Biochemist: The target is a twin-arginine translocation signal domain-containing protein from Natrialbaceae, or possibly one domain of it: MPSGYSRRQLVGTALGGAGAVLAGGYTWNQYATRRHLRFRPLEAVNESADAITLEITVEREGFESPRTVLLEPVGNEGDDDRSRLPGRWTKHADEWTIRAEHGEQRLELEAAVITDRLEGAGWGPDCAHVTIVVTATGDLESRIAPSETC

The starting design is a 94-residue minibinder: HDDDEEERRLAREMERILRLMRRLARTHQRMLEQLEDSEDADSEENQMLMFMHEFQIRMYVMTIRMGERLFRRNPETAVRLMREMYELRARAAQ

The predicted pose of the binder on its target:
């Protein structure tokens, strides 16, 4: 195929279309990455009086990372009632979904939900502090806040 | 009367062994946190080490669940086997 495509681009550029192209590209990039977040950190916390095991999966299209986390009861020495969950989401912004299971309880956080909760909390750059919590009453919950270490 | 006492004793022993197993598993969780903090966190070697620690945690959890299931059917056997498995894993973790 001939490269007639480049002739049209040259004409568009010569007529001052560069400003519109840059503005459109900037707006599209903001829209396309609006739901891309890093988790710094993704954390699991046990506020209950029981030792627990959590199953936490972080995923996006084409990638799934299941994690098993053991947490001691609240008030244990050595901060064994909490753990960070490292992974690609720590450094790579993407449309991450988090699923968590505790017994029969299930929780799902889609990228859109995380983003919306950050915007309501005075959100900063492209990362969040996400905490999966088993509360003192044994309820599986999530807490989402701006990350202090972006 | 004697059966109830023995059942309670075996339950306490099983609970103790399971706590020890969980402690070994948590050493792997701490290693995952340390690897995330390292300068070379994204390296192929560190990614392989993280996978290995995650695999070990999963194996400990499966072992614990198997032991809990066996305890319901045969408490004496469950305690004995789990103690032996703990001792092997503890030695390997040294």
């Amino acid at each position: 195929m001939p490269s007639g495509y480049s002739r049209r681009q040259l004409v568009g550029t010569a007529l001052g279309g560069a400003g519109a192209v840059l503005a459109g590209g900037y707006t599209w990039n903001q829209y396309a990455t609006r739901r891309h977040l890093r988790f710094r950190p993704l954390e699991a916390v046990n506020e209950s009086a029981d030792a627990i095991t959590l199953e936490i999966t972080v995923e996006r299209e084409g990638f799934e990372s299941p994690r098993t986390v053991l947490l001691e009861p609240v008030g244990n020495e050595g901060d064994d009632d909490r753990s960070r969950l490292p992974g690609r989401w720590t450094k790579h912004a993407d449309e991450w979904t988090i699923r968590a299971e505790h017994g029969e309880q299930r929780l799902e956080l889609e990228a859109a939900v995380i983003t919306d909760r950050l915007e309501g909390a005075g959100w900063g750059p492209d990362c969040a502090h996400v905490t999966i919590v088993v509360t003192a009453t044994g309820d599986l919950e999530s807490r989402i806040a701006p990350s202090e270490t972006c | 009367h004697d059966d109830d006492e023995e059942e309670r004793r075996l339950a306490r022993e099983m609970e103790r062994i399971l706590r020890l197993m969980r402690r070994l598993a948590r050493t792997h969780q701490r290693m995952l946190e340390q690897l995330e903090d390292s300068e070379d966190a994204d390296s192929e070697e560190n990614q392989m080490l993280m996978f290995m620690h995650e695999f070990q945690i999963r194996m400990y959890v499966m072992t614990i669940r198997m032991g809990e299931r066996l305890f319901r059917r045969n408490p004496e056997t469950a305690v004995r086997l789990m103690r032996e498995m703990y001792e092997l894993r503890a030695r390997a973790a040294q």

Where do they meet?

Structural biologist: Along the target's strand from Pro66 to Leu70 and the neighbouring strands and loops. On binder helix 1, Arg22 and Arg26 meet an acidic patch formed by target Glu72 and Asp80, while Glu33, Glu36 and Asp37 gather around target Arg84. Binder helix 2 lies against target Thr53, Arg67, Thr68 and Leu70. Every structure and effect I describe is computed, not measured.

Biochemist: Taking that design as the parent, is glutamate 36 to arginine, with valine 61 to serine, favourable for binding?

Structural biologist: No, it is predicted to be highly unfavourable. In the parent, Glu36 forms a salt bridge with target Arg84 and a hydrogen bond with Thr90, while Val61 rests against target Thr53, Thr68 and Leu70. The variant cannot be placed reliably. Charge repulsion or the loss of a nonpolar contact could be responsible, and neither substitution is kept.

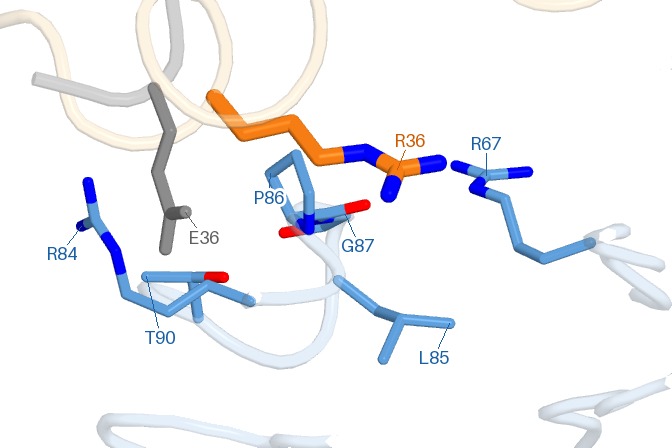
Glutamate 36 to arginine, overlaid on the parent's pose near target Arg67, Arg84, Pro86 and Thr90, with the old side chain gray, the new one orange and target residues blue. Here and below, any dashes link polar atoms that lie close in one sampled model; only those that persist from model to model count as bonds in the text.

Biochemist: Does isoleucine 57 to valine enhance affinity over the parent?

Structural biologist: No, predicted affinity is diminished. Ile57, on helix 2, sits against target Thr68, and with valine no dependable binding mode emerges. Valine is just one carbon smaller, which suggests that this contact needs isoleucine's reach. Ile57 stays.

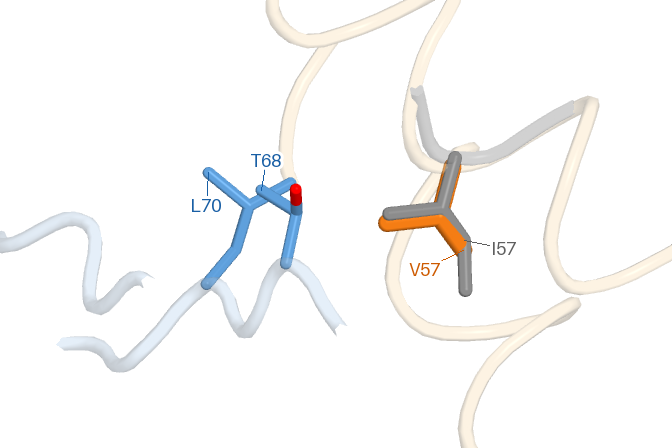
Isoleucine 57 to valine, beside target Thr68 and Leu70.

Biochemist: Is a variant with aspartate 37 to glutamate, aspartate 42 to glutamate and methionine 59 to glutamate likely to gain or lose affinity?

Structural biologist: It is predicted to lose affinity, so the parent stands. Asp37 on helix 1 pairs with target Arg84, and Asp42 in the following loop with target Lys91. Met59 on helix 2 has no stable contact. The variant's placement is uncertain, and since both acids keep their charge, the contacts offer no clear explanation.

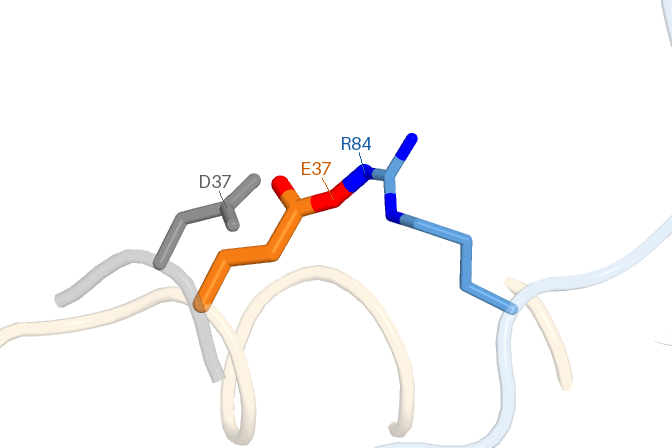
Aspartate 37 to glutamate, beside target Arg84.

Biochemist: What happens to binding with glutamate 33 to asparagine and valine 61 to alanine?

Structural biologist: Predicted binding increases, and this becomes the parent. Glu33 hydrogen bonds to target Ser83 and the backbone of Arg84. Asn33 keeps the backbone bond, gives up Ser83 and settles against Pro86. Ala61 only grazes the patch that valine covers.

Elsewhere, binder Arg22 loses a backbone bond to target Ile52 but leans on Ala51 and Glu72. Binder Leu32 shifts from target Pro86 to Arg67, and binder Gln29 loses its packing against Leu70. Shorter side chains may let the helices seat differently, but neither substitution can be credited alone.

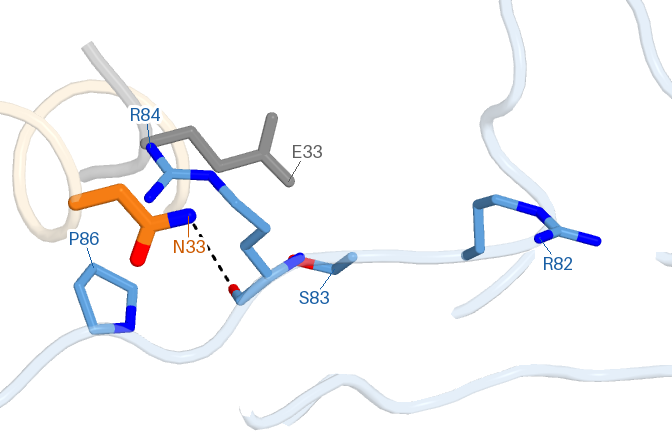
Glutamate 33 to asparagine, among target Arg82, Ser83, Arg84 and Pro86.

Biochemist: True or false: with arginine 19 to tryptophan and alanine 25 to leucine, the variant binds less tightly than the parent.

Structural biologist: True, far less tightly in the prediction, and both are dropped. On helix 1, Arg19 brushes target Glu72 and Ala25 brushes Leu70. The variant has no trustworthy pose. Leucine may not fit so close to the strand, and tryptophan removes a positive charge near the acidic patch.

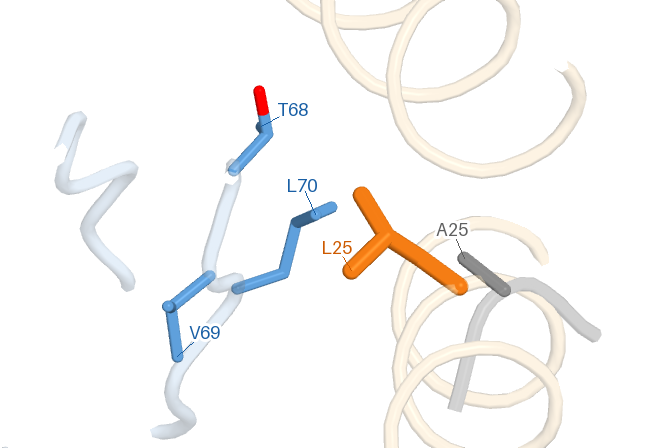
Alanine 25 to leucine, overlaid on the parent's pose beside target Thr68, Val69 and Leu70.

Biochemist: Is glutamine 29 to leucine, with isoleucine 64 to aspartate, a favourable change?

Structural biologist: No, it is computed to be very unfavourable, so the parent holds. Gln29 on helix 1 hydrogen bonds to the backbone of target Leu70, which a leucine side chain cannot do. Ile64 on helix 2 lightly touches Leu70, so aspartate would put a charge beside a nonpolar group. Either could explain why the variant finds no convincing placement.

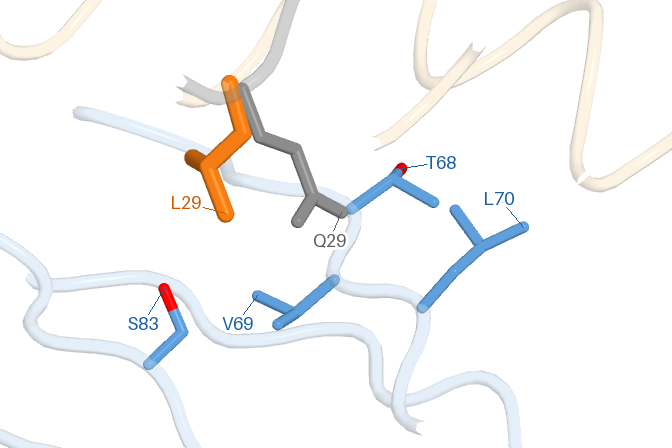
Glutamine 29 to leucine, overlaid on the parent's pose near target Thr68, Val69, Leu70 and Ser83.

Biochemist: Does leucine 32 to phenylalanine, with arginine 58 to aspartate, enhance affinity?

Structural biologist: No, modelled affinity is greatly diminished, and neither is kept. Leu32 lies against target Arg67, while Arg58 on helix 2 skims Pro66 and Thr68. Without a reliable structure for the variant, I can only suggest that the ring crowds Arg67 or that a short acid suits that strand poorly.

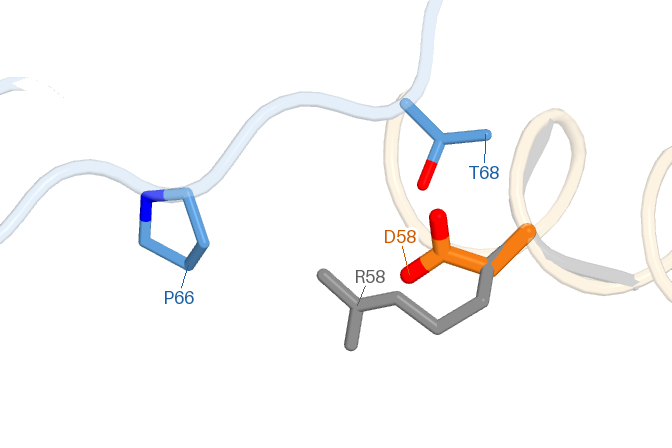
Arginine 58 to aspartate, overlaid on the parent's pose beside target Pro66 and Thr68.

Biochemist: Assess asparagine 33 to phenylalanine with alanine 61 to methionine: a gain or a loss?

Structural biologist: A large loss of affinity is expected, so the parent stays. Phenylalanine cannot reproduce Asn33's hydrogen bond to the backbone of target Arg84, and methionine adds bulk facing Thr53, Thr68 and Leu70. Both are plausible causes, but the variant's pose is unresolved.

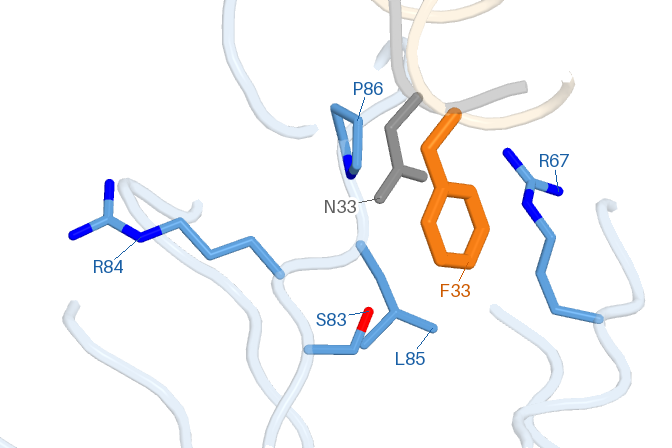
Asparagine 33 to phenylalanine, near target Arg67, Ser83, Arg84 and Pro86.

Biochemist: What happens with asparagine 33 to glutamine and glutamine 56 to glutamate?

Structural biologist: Predicted binding decreases sharply, and both are discarded. No firm pose emerges. Gln56 on helix 2 has no lasting target contact, so suspicion falls on position 33, where an extra methylene could push the amide out of register with target Arg84's backbone. The new charge at 56 may also contribute.

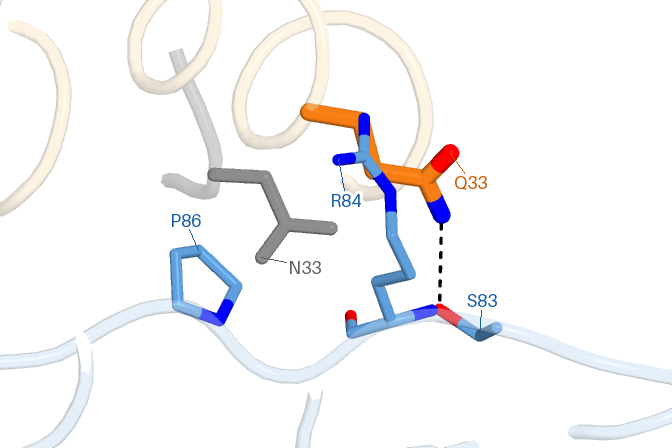
Asparagine 33 to glutamine, beside target Ser83, Arg84 and Pro86.

Biochemist: True or false: aspartate 37 to glutamate with methionine 59 to glutamate weakens binding.

Structural biologist: False; it is predicted to bind more tightly and becomes the parent. Glu37 keeps aspartate's salt bridge to target Arg84 and its contact with Pro86, and position 59 still has no steady partner, so the contacts don't explain the gain. The same pair fares worse in the starting design alongside aspartate 42 to glutamate, so context evidently matters.

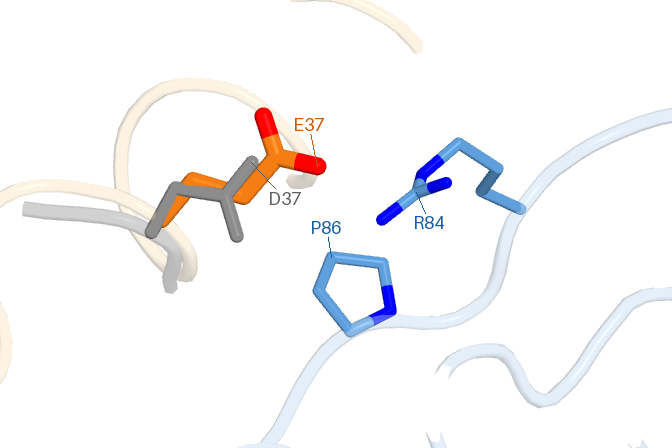
Aspartate 37 to glutamate, beside target Arg84 and Pro86.

Biochemist: Does arginine 26 to histidine, with glutamine 29 to isoleucine, enhance affinity?

Structural biologist: No, computed affinity is diminished, and the parent is retained. Arg26 forms salt bridges with target Glu72 and Asp80. Histidine touches both, along with Leu70, and hydrogen bonds to Glu72, but makes neither bridge. Ile29 trades the backbone bond to target Leu70 for nonpolar contact. Binder Arg30 picks up a bridge to Asp80, apparently too little to compensate.

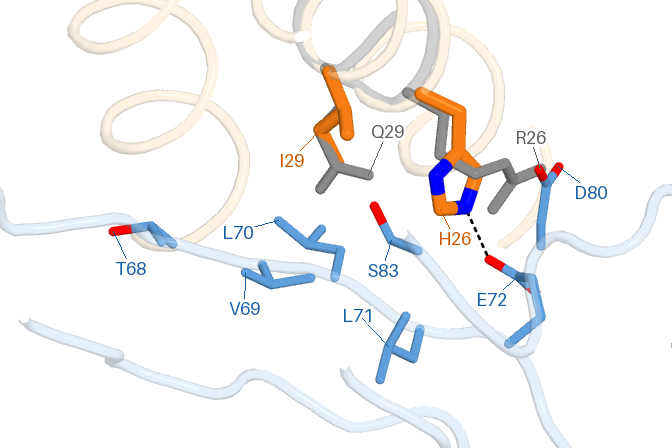
Arginine 26 to histidine and glutamine 29 to isoleucine, near target Leu70, Glu72 and Asp80.

Biochemist: Is asparagine 33 to tyrosine likely to gain or lose affinity?

Structural biologist: It is predicted to lose a great deal, so Asn33 stays. Tyrosine lies across target Arg84, Leu85 and Pro86 but lacks asparagine's backbone hydrogen bond. On the other helix, binder Glu54 loses both its contact with target Arg67 and its bond to the backbone of Thr68. One bulky ring seems enough to disturb both helices' grip.

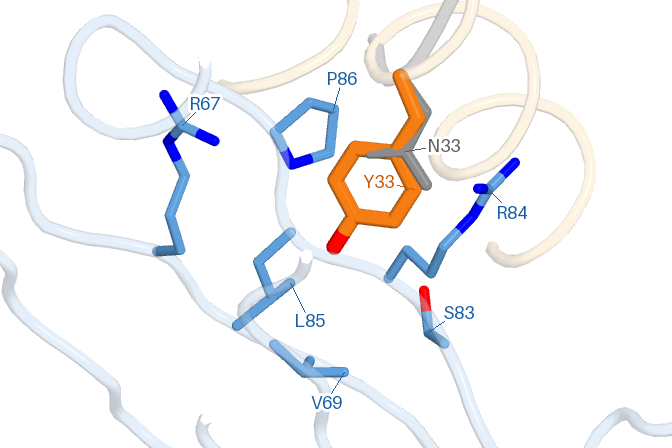
Asparagine 33 to tyrosine, near target Arg67, Arg84, Leu85 and Pro86.

Biochemist: What happens with asparagine 33 to phenylalanine and alanine 61 to leucine?

Structural biologist: Modelled binding decreases steeply, and neither is carried forward. The variant has no credible pose. As with tyrosine, a ring replaces the amide that bonds to target Arg84, and leucine may add crowding near Thr53, Thr68 and Leu70, though its share is unknown.

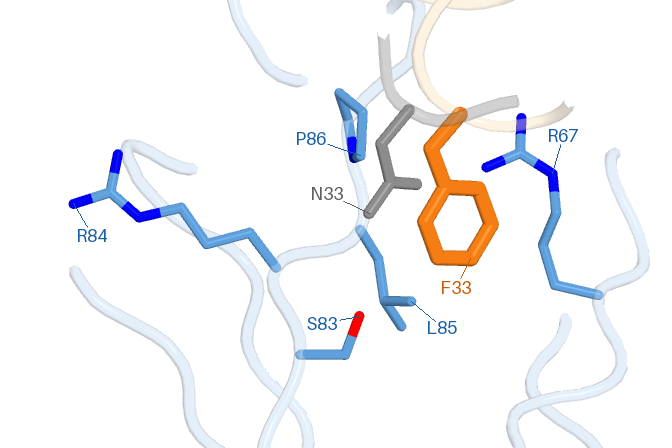
Asparagine 33 to phenylalanine, beside target Arg67 and Ser83 through Pro86.

Biochemist: True or false: aspartate 2 to leucine, aspartate 42 to glutamate and leucine 88 to methionine together weaken binding.

Structural biologist: False; predicted binding is tighter, and all three enter the parent. Binder Asp42 has no consistent partner by this stage, whereas the longer Glu42 forms a salt bridge with target Arg88. Binder positions 2, near the N terminus, and 88, on helix 3, make no steady contact before or after. The bridge is the likeliest cause, though it isn't isolated.

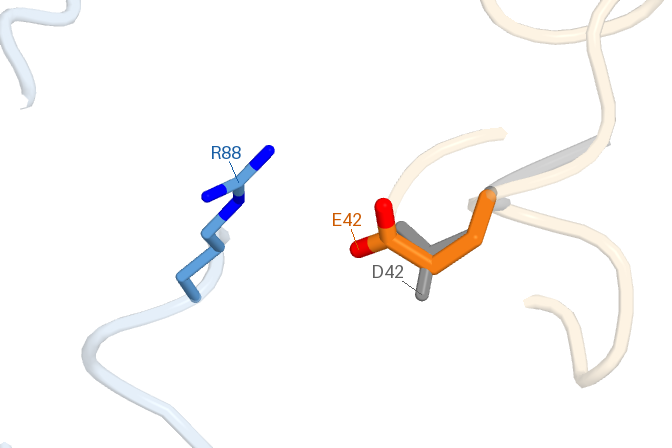
Aspartate 42 to glutamate, beside target Arg88.

Biochemist: Is leucine 32 to valine favourable?

Structural biologist: Yes, it is predicted to be favourable, and it joins the parent. Leucine presses against target Arg67, while valine only brushes it, and binder Glu42 gains a hydrogen bond to target His92. Less bulk here may let the end of helix 1 and its loop settle better.

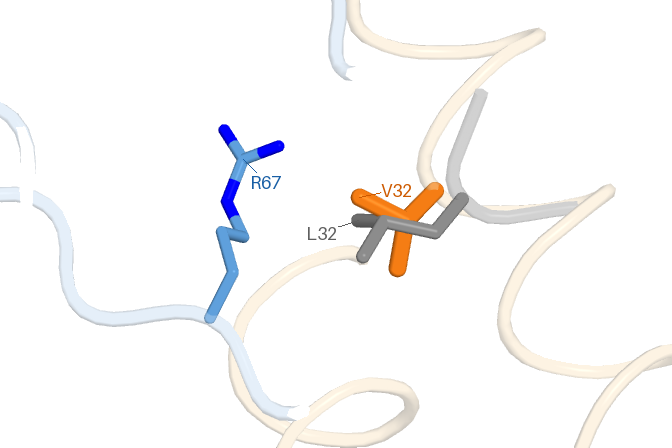
Leucine 32 to valine, beside target Arg67.

Biochemist: Does arginine 65 to glutamate, with methionine 85 to tyrosine, enhance affinity?

Structural biologist: No, predicted affinity is comparable, and the parent is unchanged. Neither position 65 on helix 2 nor 85 on helix 3 holds a target contact in parent or variant. Arg65's starting salt bridge to target Glu55 is already gone, which may be why reversing its charge is tolerated.

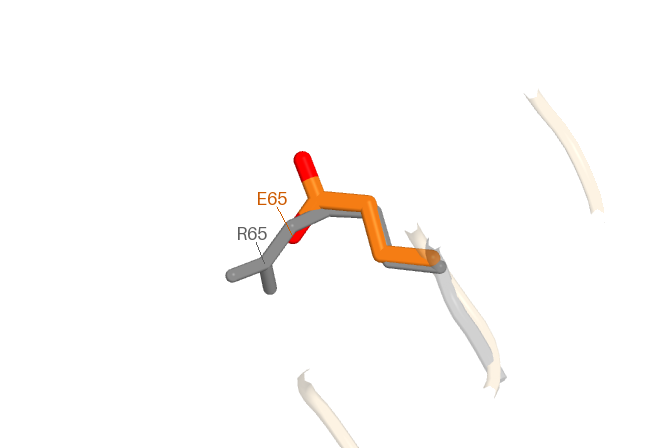
Arginine 65 to glutamate, with no target residue close enough to draw.

Biochemist: Assess methionine 52 to leucine, isoleucine 57 to valine and arginine 65 to glutamate together.

Structural biologist: A large loss of affinity is expected, and none is kept. The variant cannot be positioned with confidence. Of these helix 2 residues, only Ile57 steadily contacts the target, at Thr68. Valine there is also unfavourable alone, making it the leading suspect, although the others may add to the loss.

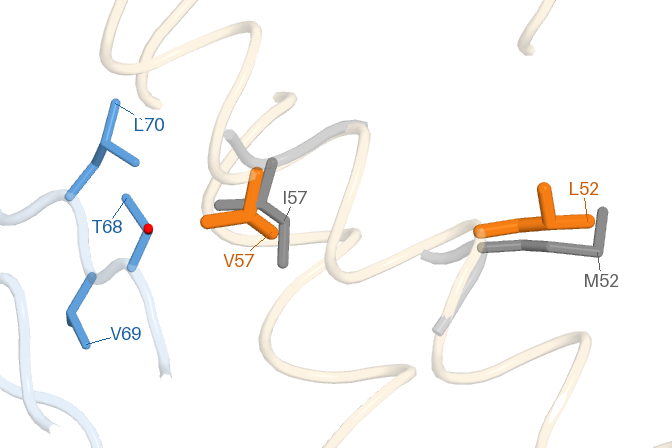
Methionine 52 to leucine and isoleucine 57 to valine, overlaid on the parent's pose near target Thr68, Val69 and Leu70.

Biochemist: Which design is best overall?

Structural biologist: The parent carrying Leu2, Val32, Asn33, Glu37, Glu42, Glu59, Ala61 and Met88. Its interface is confidently modelled, and it is predicted to bind far better than the start: HLDDEEERRLAREMERILRLMRRLARTHQRMVNQLEESEDAESEENQMLMFMHEFQIREYAMTIRMGERLFRRNPETAVRLMREMYEMRARAAQ

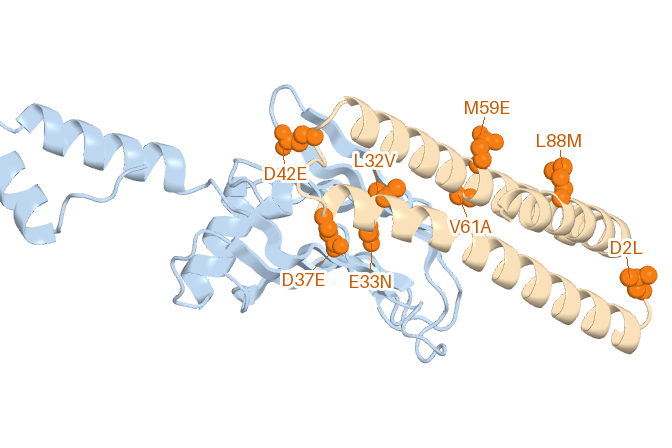
The final complex, with the target pale blue, the binder pale orange and side chains that differ from the start as orange spheres.

Biochemist: So what does this target want from a binder?

Structural biologist: The predictions favour matched charges along helix 1: arginines at 22 and 26 for the target's Glu72 and Asp80 patch, and glutamates at 36 and 37 for target Arg67 and Arg84, respectively. In the binder's loop, the Ser38 backbone bonds to target Lys91, and Glu42 to His92.

They also favour polar side chains that reach the target's backbone, with Asn33 bonding to Arg84 and Glu54 to Thr68. Isoleucine suits position 57, against target Thr68, and small residues suit 32 and probably 25 and 61.

They disfavour an aromatic ring at 33 and shortening 57 to valine. Less certainly, because those substitutions come in combinations, they argue against glutamine at 33, bulk at 25, 32 or 61, nonpolar replacements for Gln29, giving up Arg26's salt bridges and reversing the charge at 36.